Side-chain replacements in a nanobody modelled against a TRM112-like protein

The target is the multifunctional methyltransferase subunit TRM112-like protein from Protostomia, whose family members partner with several methyltransferases. The site studied here combines the N-terminal helix and its adjoining loop, a helical patch carrying basic residues, and a loop near the C-terminus.

Target sequence: MKLLTHNMLTSNIIKGVTKGFPLKIVAKKVEVKEVDYNAAFIIKTLSRVDWPALHQAAIEVGHGEELPDELGEDFKENDTLLKKIHNALLQVEVIDGDLVCPESGRTFPISNGIPNMLLLEHEVGN

The binder is a nanobody of 122 residues, with the starting sequence: QVQLQESGGGLVQAGGSLRLSCAASGTLSDDNSMGWYRQAPGKEREFVATIFFIGDTAYADSVKGRFTISRDNAKNTVYLQMNSLKPEDTAVYYCAVYLGFRFGVPGEPDYWGQGTQVTVSS

In silico complex, binder last:
């Protein structure tokens, strides 16, 4: 699971959950895999990313020191920073671990980089 | 507006395989995600699989290891390869699109297809 994908996921479908973002990451195995760098894609994608959630996710998987607490307005001109963001968003992968709903504590295992999104019928709202 | 057209459903014997396709047309966001849901007779619609725009996937436990979701971004088409089919897989399969960047999985897609029938005989 890439950290960009983590930034897209909520657990708000769980019955009674309204604050299911960001999901907590309990990482057991993390790998770094090469992905071709594209600055234009990173800049565009950052307009939609929740930065506090990405920063916290990077900390939880052992890659938080590469990212600033906040993005400056000039981040688009900082090639070194954009490459660090590329690494965090796209190259860091959680191979084994868990995603945890921050409100309910419901756990979704990650196996071989794939989240298992199993919910029982009584767990889904409506 | 987005339109979804499923194809590839049909009748197959248990242990067999099918490949579903769903073509999306209309105004799609660059970061759309696509998925598959199914509904068996007398049951609620259930999540099957999602593919995120970056290529990551998520599956329901009941289909993991047997089904594979994939997409062709150039064609705006999502696929579901279904192997080792069981009678319990008999359902109408719905294509789905998420236009929002952030969503629940399973969740409420923004658009649904018309569905394609899959029938697995014993």
């Amino acid at each position: 699971m890439k950290l960009l994908t983590h930034n897209m996921l909520t657990s708000n479908i769980i019955k009674g959950v309204t604050k299911g973002f960001p999901l907590k990451i309990v990482a057991k195995k993390v790998e770094v895999k090469e992905v071709d760098y594209n600055a234009a894609f990173i800049i565009k994608t950052l307009s939609r990313v929740d930065w506090p959630a990405l920063h916290q996710a990077a900390i939880e998987v052992g890659h938080g020191e590469e990212l600033p607490d906040e993005l400056g307005e000039d981040f688009k001109e900082n090639d070194t920073l954009l490459k660090k963001i590329h690494n965090a968003l796209l190259q860091v992968e959680v191979i084994d671990g868990d995603l945890v709903c921050p409100e309910s504590g419901r756990t979704f295992p990650i196996s071989n980089g794939i989240p298992n999104m199993l919910l029982l019928e009584h767990e889904v709202g409506n | 507006q987005v339109q979804l057209q499923e194809s590839g459903g049909g009748l197959v014997q248990a242990g067999g395989s099918l490949r579903l396709s769903c073509a999306a047309s209309g105004t799609l966001s660059d970061d759309n995600s696509m998925g598959w849901y199914r509904q068996a007779p007398g049951k609620e619609r259930e999540f099957v699989a999602t593919i995120f725009f970056i290529g990551d996937t998520a599956y329901a436990d009941s289909v993991k290891g047997r089904f594979t979701i994939s997409r062709d971004n150039a064609k705006n088409t999502v696929y579901l390869q279904m192997n080792s089919l069981k009678p319990e897989d008999t359902a109408v399969y719905y294509c789905a699109v998420y236009l929002g960047f952030r969503f629940g999985v399973p969740g409420e897609p923004d658009y649904w297809g018309q569905g394609t029938q899959v029938t697995v005989s014993s």

All structures and binding effects described here are predicted by computation, and none has been measured. Residues are numbered sequentially along each chain, not by an antibody scheme. Each trial applies replacements to the template, the best design so far, and is compared with it.

Initially, binder Asp30 and Asp31 in CDR1 form salt bridges with target Lys44 and Arg48. CDR2 covers the target's N-terminal residues, while CDR3 runs along target Met8 to Thr10.

Trial 1, p.Asp31Tyr/p.Ala58Ser, is expected to give a much weaker binder. No reliable complex emerges, so new contacts cannot be assessed. Tyrosine removes the charge that pairs with target Arg48, and serine adds polarity where CDR2 grazes target Ile114, Pro115 and Met117. Either could be responsible.

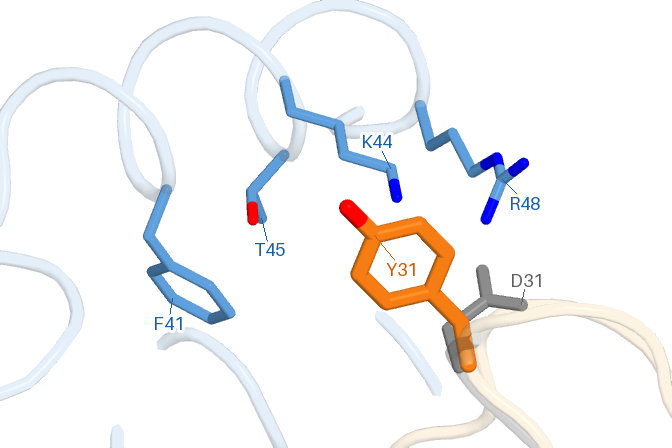
Binder p.Asp31Tyr, overlaid on the earlier pose near target Phe41, Lys44, Thr45 and Arg48, with the old side chain gray, the new one orange and target residues blue. Only one of the repeated predictions is pictured each time, with dashes for its possible hydrogen bonds; a bond that most other predictions lack is treated as absent in the text.

In trial 2, p.Asp30Thr/p.Phe52His is predicted to bind far more weakly, again without a dependable pose. Threonine cannot preserve the salt bridge to target Lys44. Histidine puts a polar ring where CDR2's Phe52 rests on target Thr5, Met8 and Leu9, a mostly greasy surface. The two effects cannot be separated.

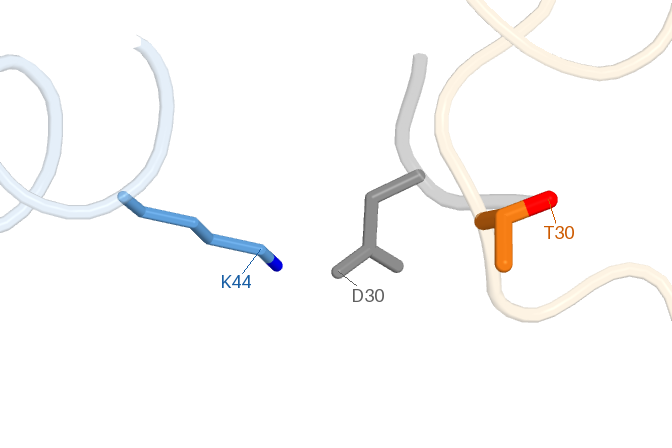
Binder p.Asp30Thr, overlaid on the earlier pose beside target Lys44.

Trial 3 introduces p.Asp30Glu/p.Pro106Ser, and a much weaker binder is expected. The model finds no convincing placement for it. Glutamate retains the charge facing target Lys44, whereas serine replaces a rigid CDR3 proline that lies against target Leu119. Losing that nonpolar contact or loosening the loop might matter.

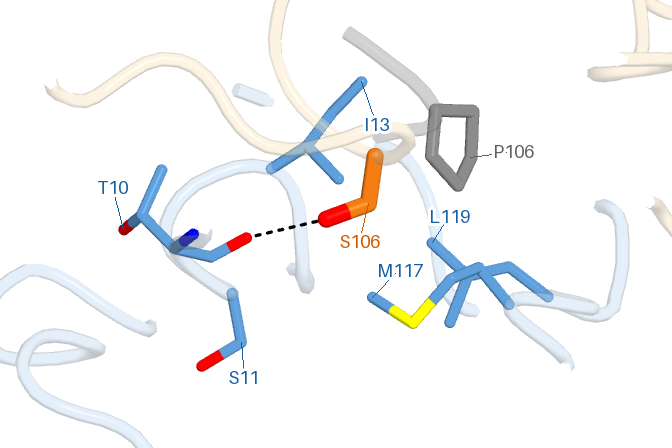
Binder p.Pro106Ser with target Thr10, Ser11, Ile13, Met117 and Leu119.

With p.Gly104Ser, trial 4 yields what is expected to be a stronger binder. The CDR3 glycine offers only a backbone hydrogen bond to target Thr10. Serine hydrogen-bonds to the backbone of target Thr10, Asn12 and Ile13, makes a further bond to Thr10, and packs against Ile13. Its small hydroxyl-bearing side chain appears well matched to the polar groups lining this loop. This design becomes the template.

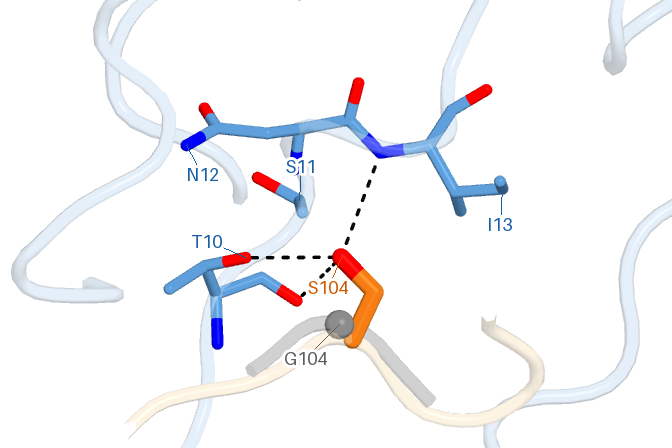
Binder p.Gly104Ser with target Thr10, Ser11, Asn12 and Ile13.

For trial 5, p.Ser29Pro/p.Ile54Val, predicted binding is essentially unchanged. Binder position 29 has no lasting target contact with either residue, and valine preserves the CDR2 isoleucine's packing on target Leu4. A slightly smaller hydrophobic residue thus seems tolerated. The template is retained.

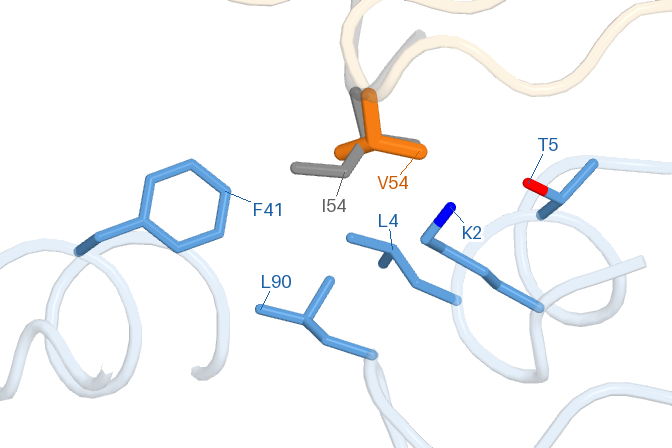
Binder p.Ile54Val with target Lys2, Leu4, Thr5, Phe41 and Leu90.

Trial 6 tests p.Ala58Ile/p.Leu99Thr, which is expected to be a stronger binder. Where alanine only brushes target Ile114 and Pro115, isoleucine packs against Pro115 and Met117, although binder Val105 loses its own contact with Met117. Position 99 in CDR3 stays marginal to target Arg48. Better filling of a nonpolar patch is a plausible explanation, but neither replacement is tested alone. Both enter the template.

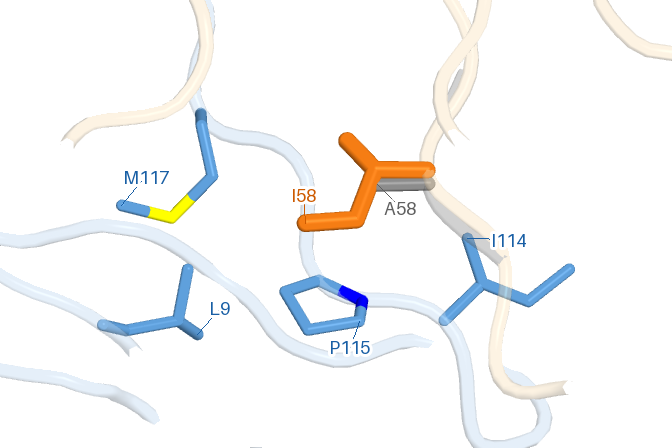
Binder p.Ala58Ile with target Leu9, Ile114, Pro115 and Met117.

The pair in trial 7, p.Phe52Gly/p.Phe53Trp, is expected to weaken binding greatly. Glycine abandons the packing on target Thr5, Met8 and Leu9, and tryptophan lies against target Lys44 instead of Met8 and Phe41. Binder Ile54 and Asp56 also lose contacts with target Lys2. Removing one ring while enlarging its neighbour probably unsettles the fit of CDR2.

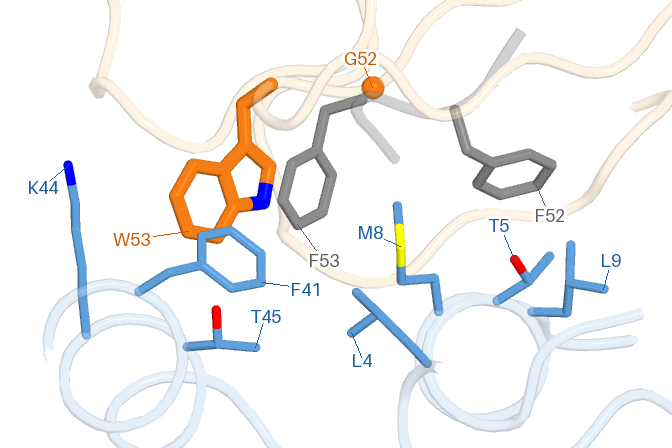
Binder p.Phe52Gly/p.Phe53Trp with target Leu4, Thr5, Met8, Leu9, Phe41, Lys44 and Thr45.

From p.Asp30Thr/p.Phe101Leu in trial 8, a weaker binder is expected. The salt bridge to target Lys44 disappears. In CDR3, phenylalanine spans target Leu4, Met8, Arg48 and Val49, but leucine reaches only Arg48. New packing elsewhere, on target Met8 and Leu118, apparently fails to compensate. Since Thr30 permits a pose here, His52 may have contributed to the result of trial 2, albeit on a different template.

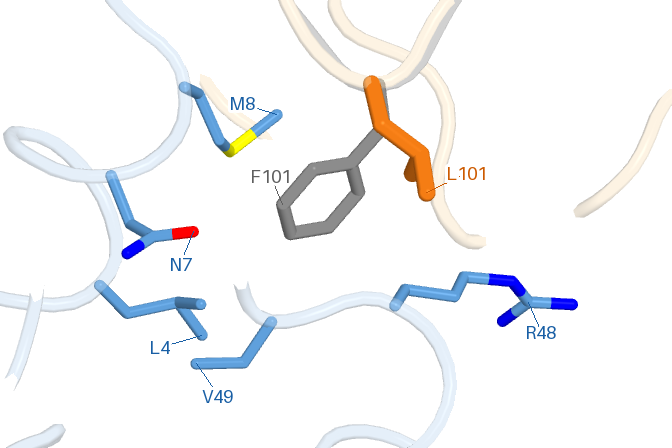
Binder p.Phe101Leu with target Leu4, Asn7, Met8, Arg48 and Val49.

Trial 9 makes p.Phe53His/p.Phe103Tyr, and the result is expected to be a stronger binder. Histidine keeps the packing on target Met8 and Phe41, and tyrosine keeps the backbone-to-backbone hydrogen bonds with target Met8 and Thr10. These unchanged contacts do not explain the gain. Elsewhere, binder Ile54 adds a backbone hydrogen bond to target Lys2, and binder Phe47 and Pro106 meet target Leu118, while binder Ile58 leaves target Met117. Both replacements are carried forward.

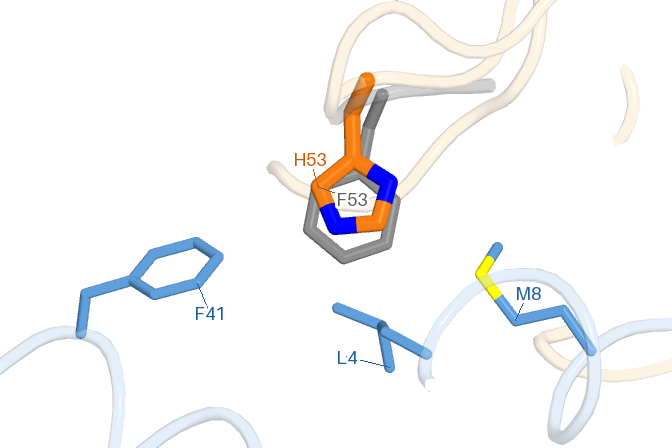
Binder p.Phe53His with target Leu4, Met8 and Phe41.

Trial 10 applies p.Asp30Glu, with no appreciable change in expected binding. The longer acid maintains the salt bridge to target Lys44, suggesting that the flexible lysine accommodates either length. This points toward Ser106 as the difficulty in trial 3, although the template has since changed. Asp30 stays.

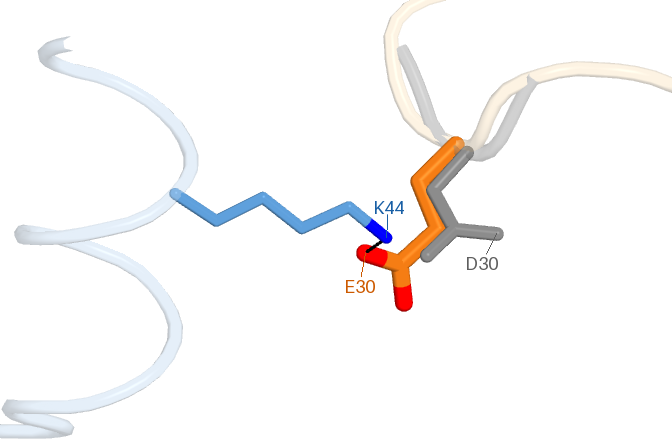
Binder p.Asp30Glu beside target Lys44.

In trial 11, p.Asp56Glu is expected to make a far weaker binder. The CDR2 aspartate packs on target Met1, Lys2 and Thr5, and hydrogen-bonds to Thr5 and the Lys2 backbone. Glutamate keeps those bonds but loses the Thr5 packing and brings its charge near target Glu93. The backbone bond from binder Ile54 to target Lys2 also goes. The extra methylene probably disturbs a close fit. Repulsion may add to this, though Asp56 approaches Glu93 in trial 5 without evident cost.

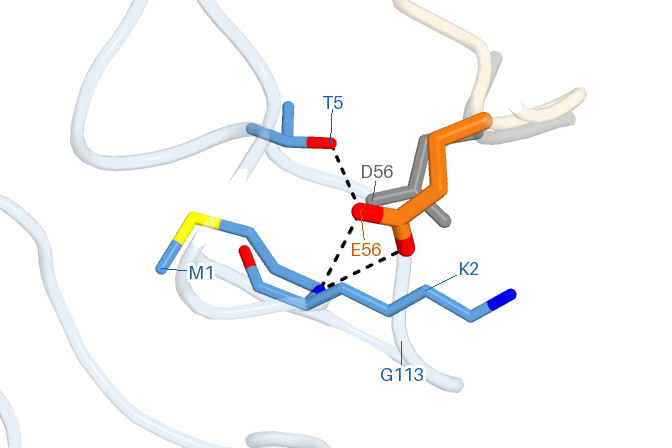
Binder p.Asp56Glu with target Met1, Lys2, Thr5 and Gly113.

Trial 12 combines p.Asp30Tyr/p.Ser104Ala, and predicted binding falls sharply. Alanine lacks the hydroxyl and makes no lasting contact with the target's Thr10 to Ile13 loop. Tyrosine gives up target Lys44 and instead grazes target Pro115, which implies a shifted pose. Two polar anchors are removed together, so neither can take the whole blame.

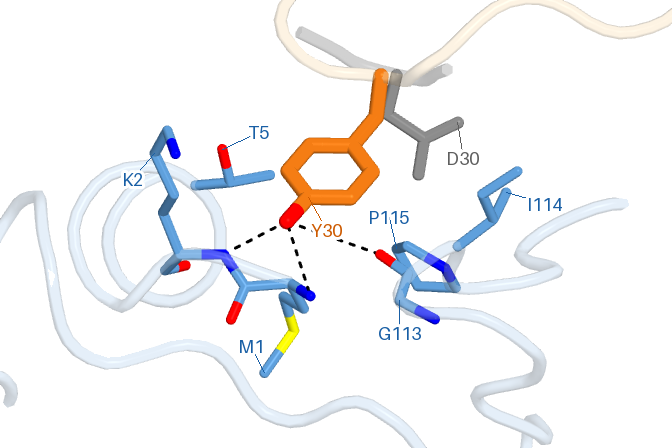
Binder p.Asp30Tyr, with the old binder overlaid on the new pose, near target Met1, Lys2, Thr5, Gly113, Ile114 and Pro115.

For p.Ile54Asp/p.Gly100Asp in trial 13, the expectation is a much weaker binder, and no credible complex is obtained. Ile54 normally lies against target Lys2, Leu4 and Leu90, where a carboxylate would probably be costly to bury. Gly100 only skims target Arg48, and an aspartate there could restrict the shape of CDR3 despite the favorable opposite charge.

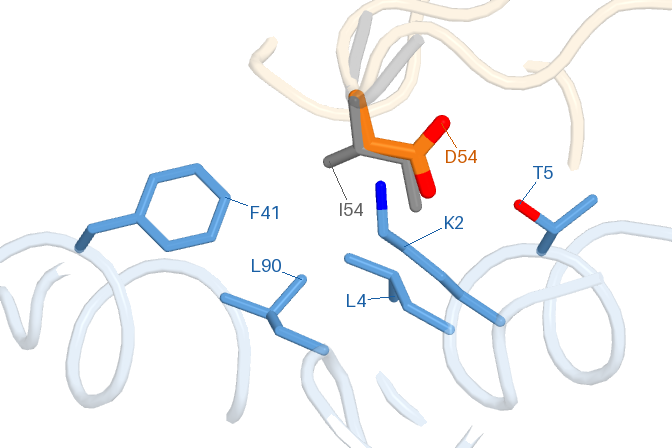
Binder p.Ile54Asp, overlaid on the earlier pose near target Lys2, Leu4, Thr5, Phe41 and Leu90.

Trial 14, p.Thr99Ala, is expected to bind about as well as the template. Threonine has no persistent target contact, and alanine merely brushes target Arg48. This indifference is consistent with Ile58 mattering more in trial 6, without proving it. Thr99 is kept.

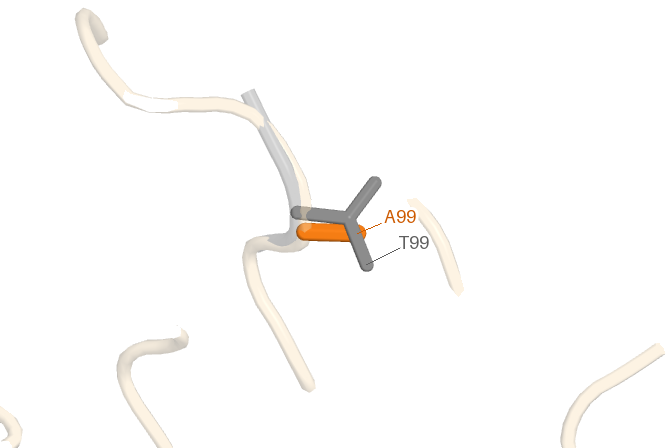
Binder p.Thr99Ala, with no target residue near enough to be drawn.

In trial 15, p.Phe101Val/p.Pro106Val produces what is expected to be a much weaker binder. Val101 scarcely reaches target Met8, forfeiting the ring's broad packing. Val106 lies on target Phe108 rather than Met117 and Leu118, and binder Asp61 also leaves Leu118. The complex appears to rearrange, suggesting that hydrophobicity without the original shapes is insufficient.

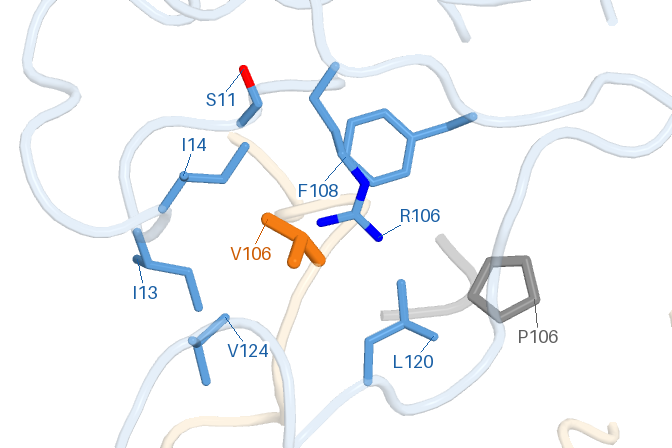
Binder p.Pro106Val, with the old binder overlaid on the new pose, near target Ser11, Ile13, Ile14, Arg106, Phe108, Leu120 and Val124.

Trial 16 introduces p.Ser104Asn, for which weaker binding is expected. Asparagine retains one hydrogen bond to target Thr10 and the packing on Ile13, but loses serine's bonds to the backbone of target Thr10, Asn12 and Ile13. Its larger amide presumably cannot sit where the hydroxyl does. The template stands.

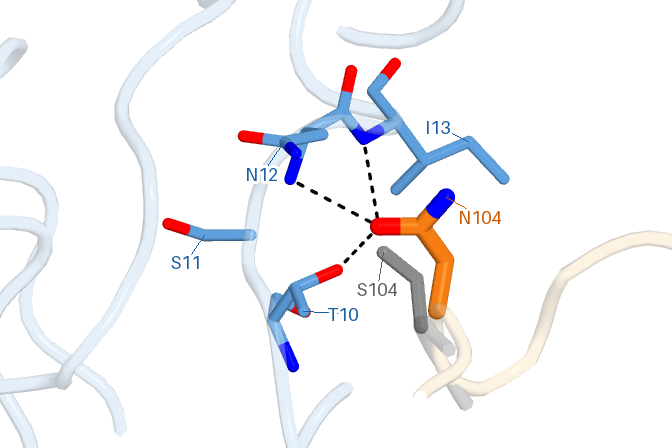
Binder p.Ser104Asn with target Thr10, Ser11, Asn12 and Ile13.

The best design overall is that of trial 9, carrying p.Phe53His/p.Ala58Ile/p.Leu99Thr/p.Phe103Tyr/p.Gly104Ser. It has a confidently modelled interface and is expected to be a much stronger binder than the starting nanobody.

Its sequence is: QVQLQESGGGLVQAGGSLRLSCAASGTLSDDNSMGWYRQAPGKEREFVATIFHIGDTIYADSVKGRFTISRDNAKNTVYLQMNSLKPEDTAVYYCAVYTGFRYSVPGEPDYWGQGTQVTVSS

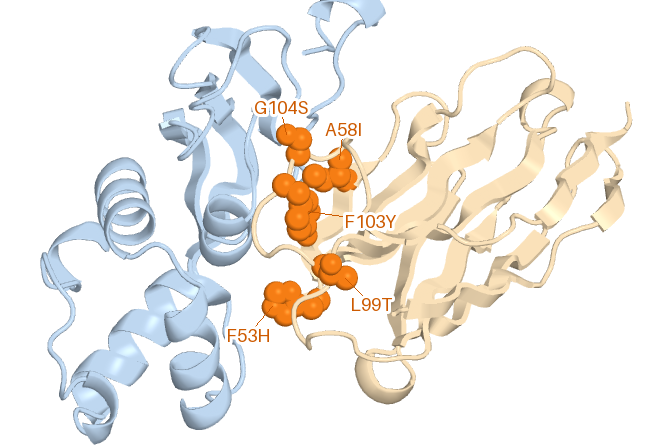
The whole final complex, with the target pale blue, the binder pale orange and side chains differing from the start as orange spheres.

Against this target, the predictions favor hydrophobic cover around target Leu4 and Met8, supplied by phenylalanines at binder positions 52 and 101, isoleucine or valine at 54, and a modest ring such as histidine at 53. Binder Ile58 and Pro106 suit the nonpolar stretch from target Pro115 to Leu118. Binder Arg102 and the backbone at 103 hydrogen-bond around target Asn7 to Thr10, although no trial replaces the arginine.

The clearest preferences, each isolated by single replacements, are for short polar side chains: serine at binder position 104, facing the backbone of the target's Thr10 to Ile13 loop, and aspartate at 56, beside target Lys2 and Thr5. Acids at binder positions 30 and 31 complement target Lys44 and Arg48, with either length accepted at 30, while positions 29 and 99 appear permissive. The predictions disfavor lengthening residues 56 or 104. On the less certain evidence of paired replacements, they also disfavor shrinking the rings at 52 and 101, placing a charge at 54, removing the CDR1 acids and replacing Pro106.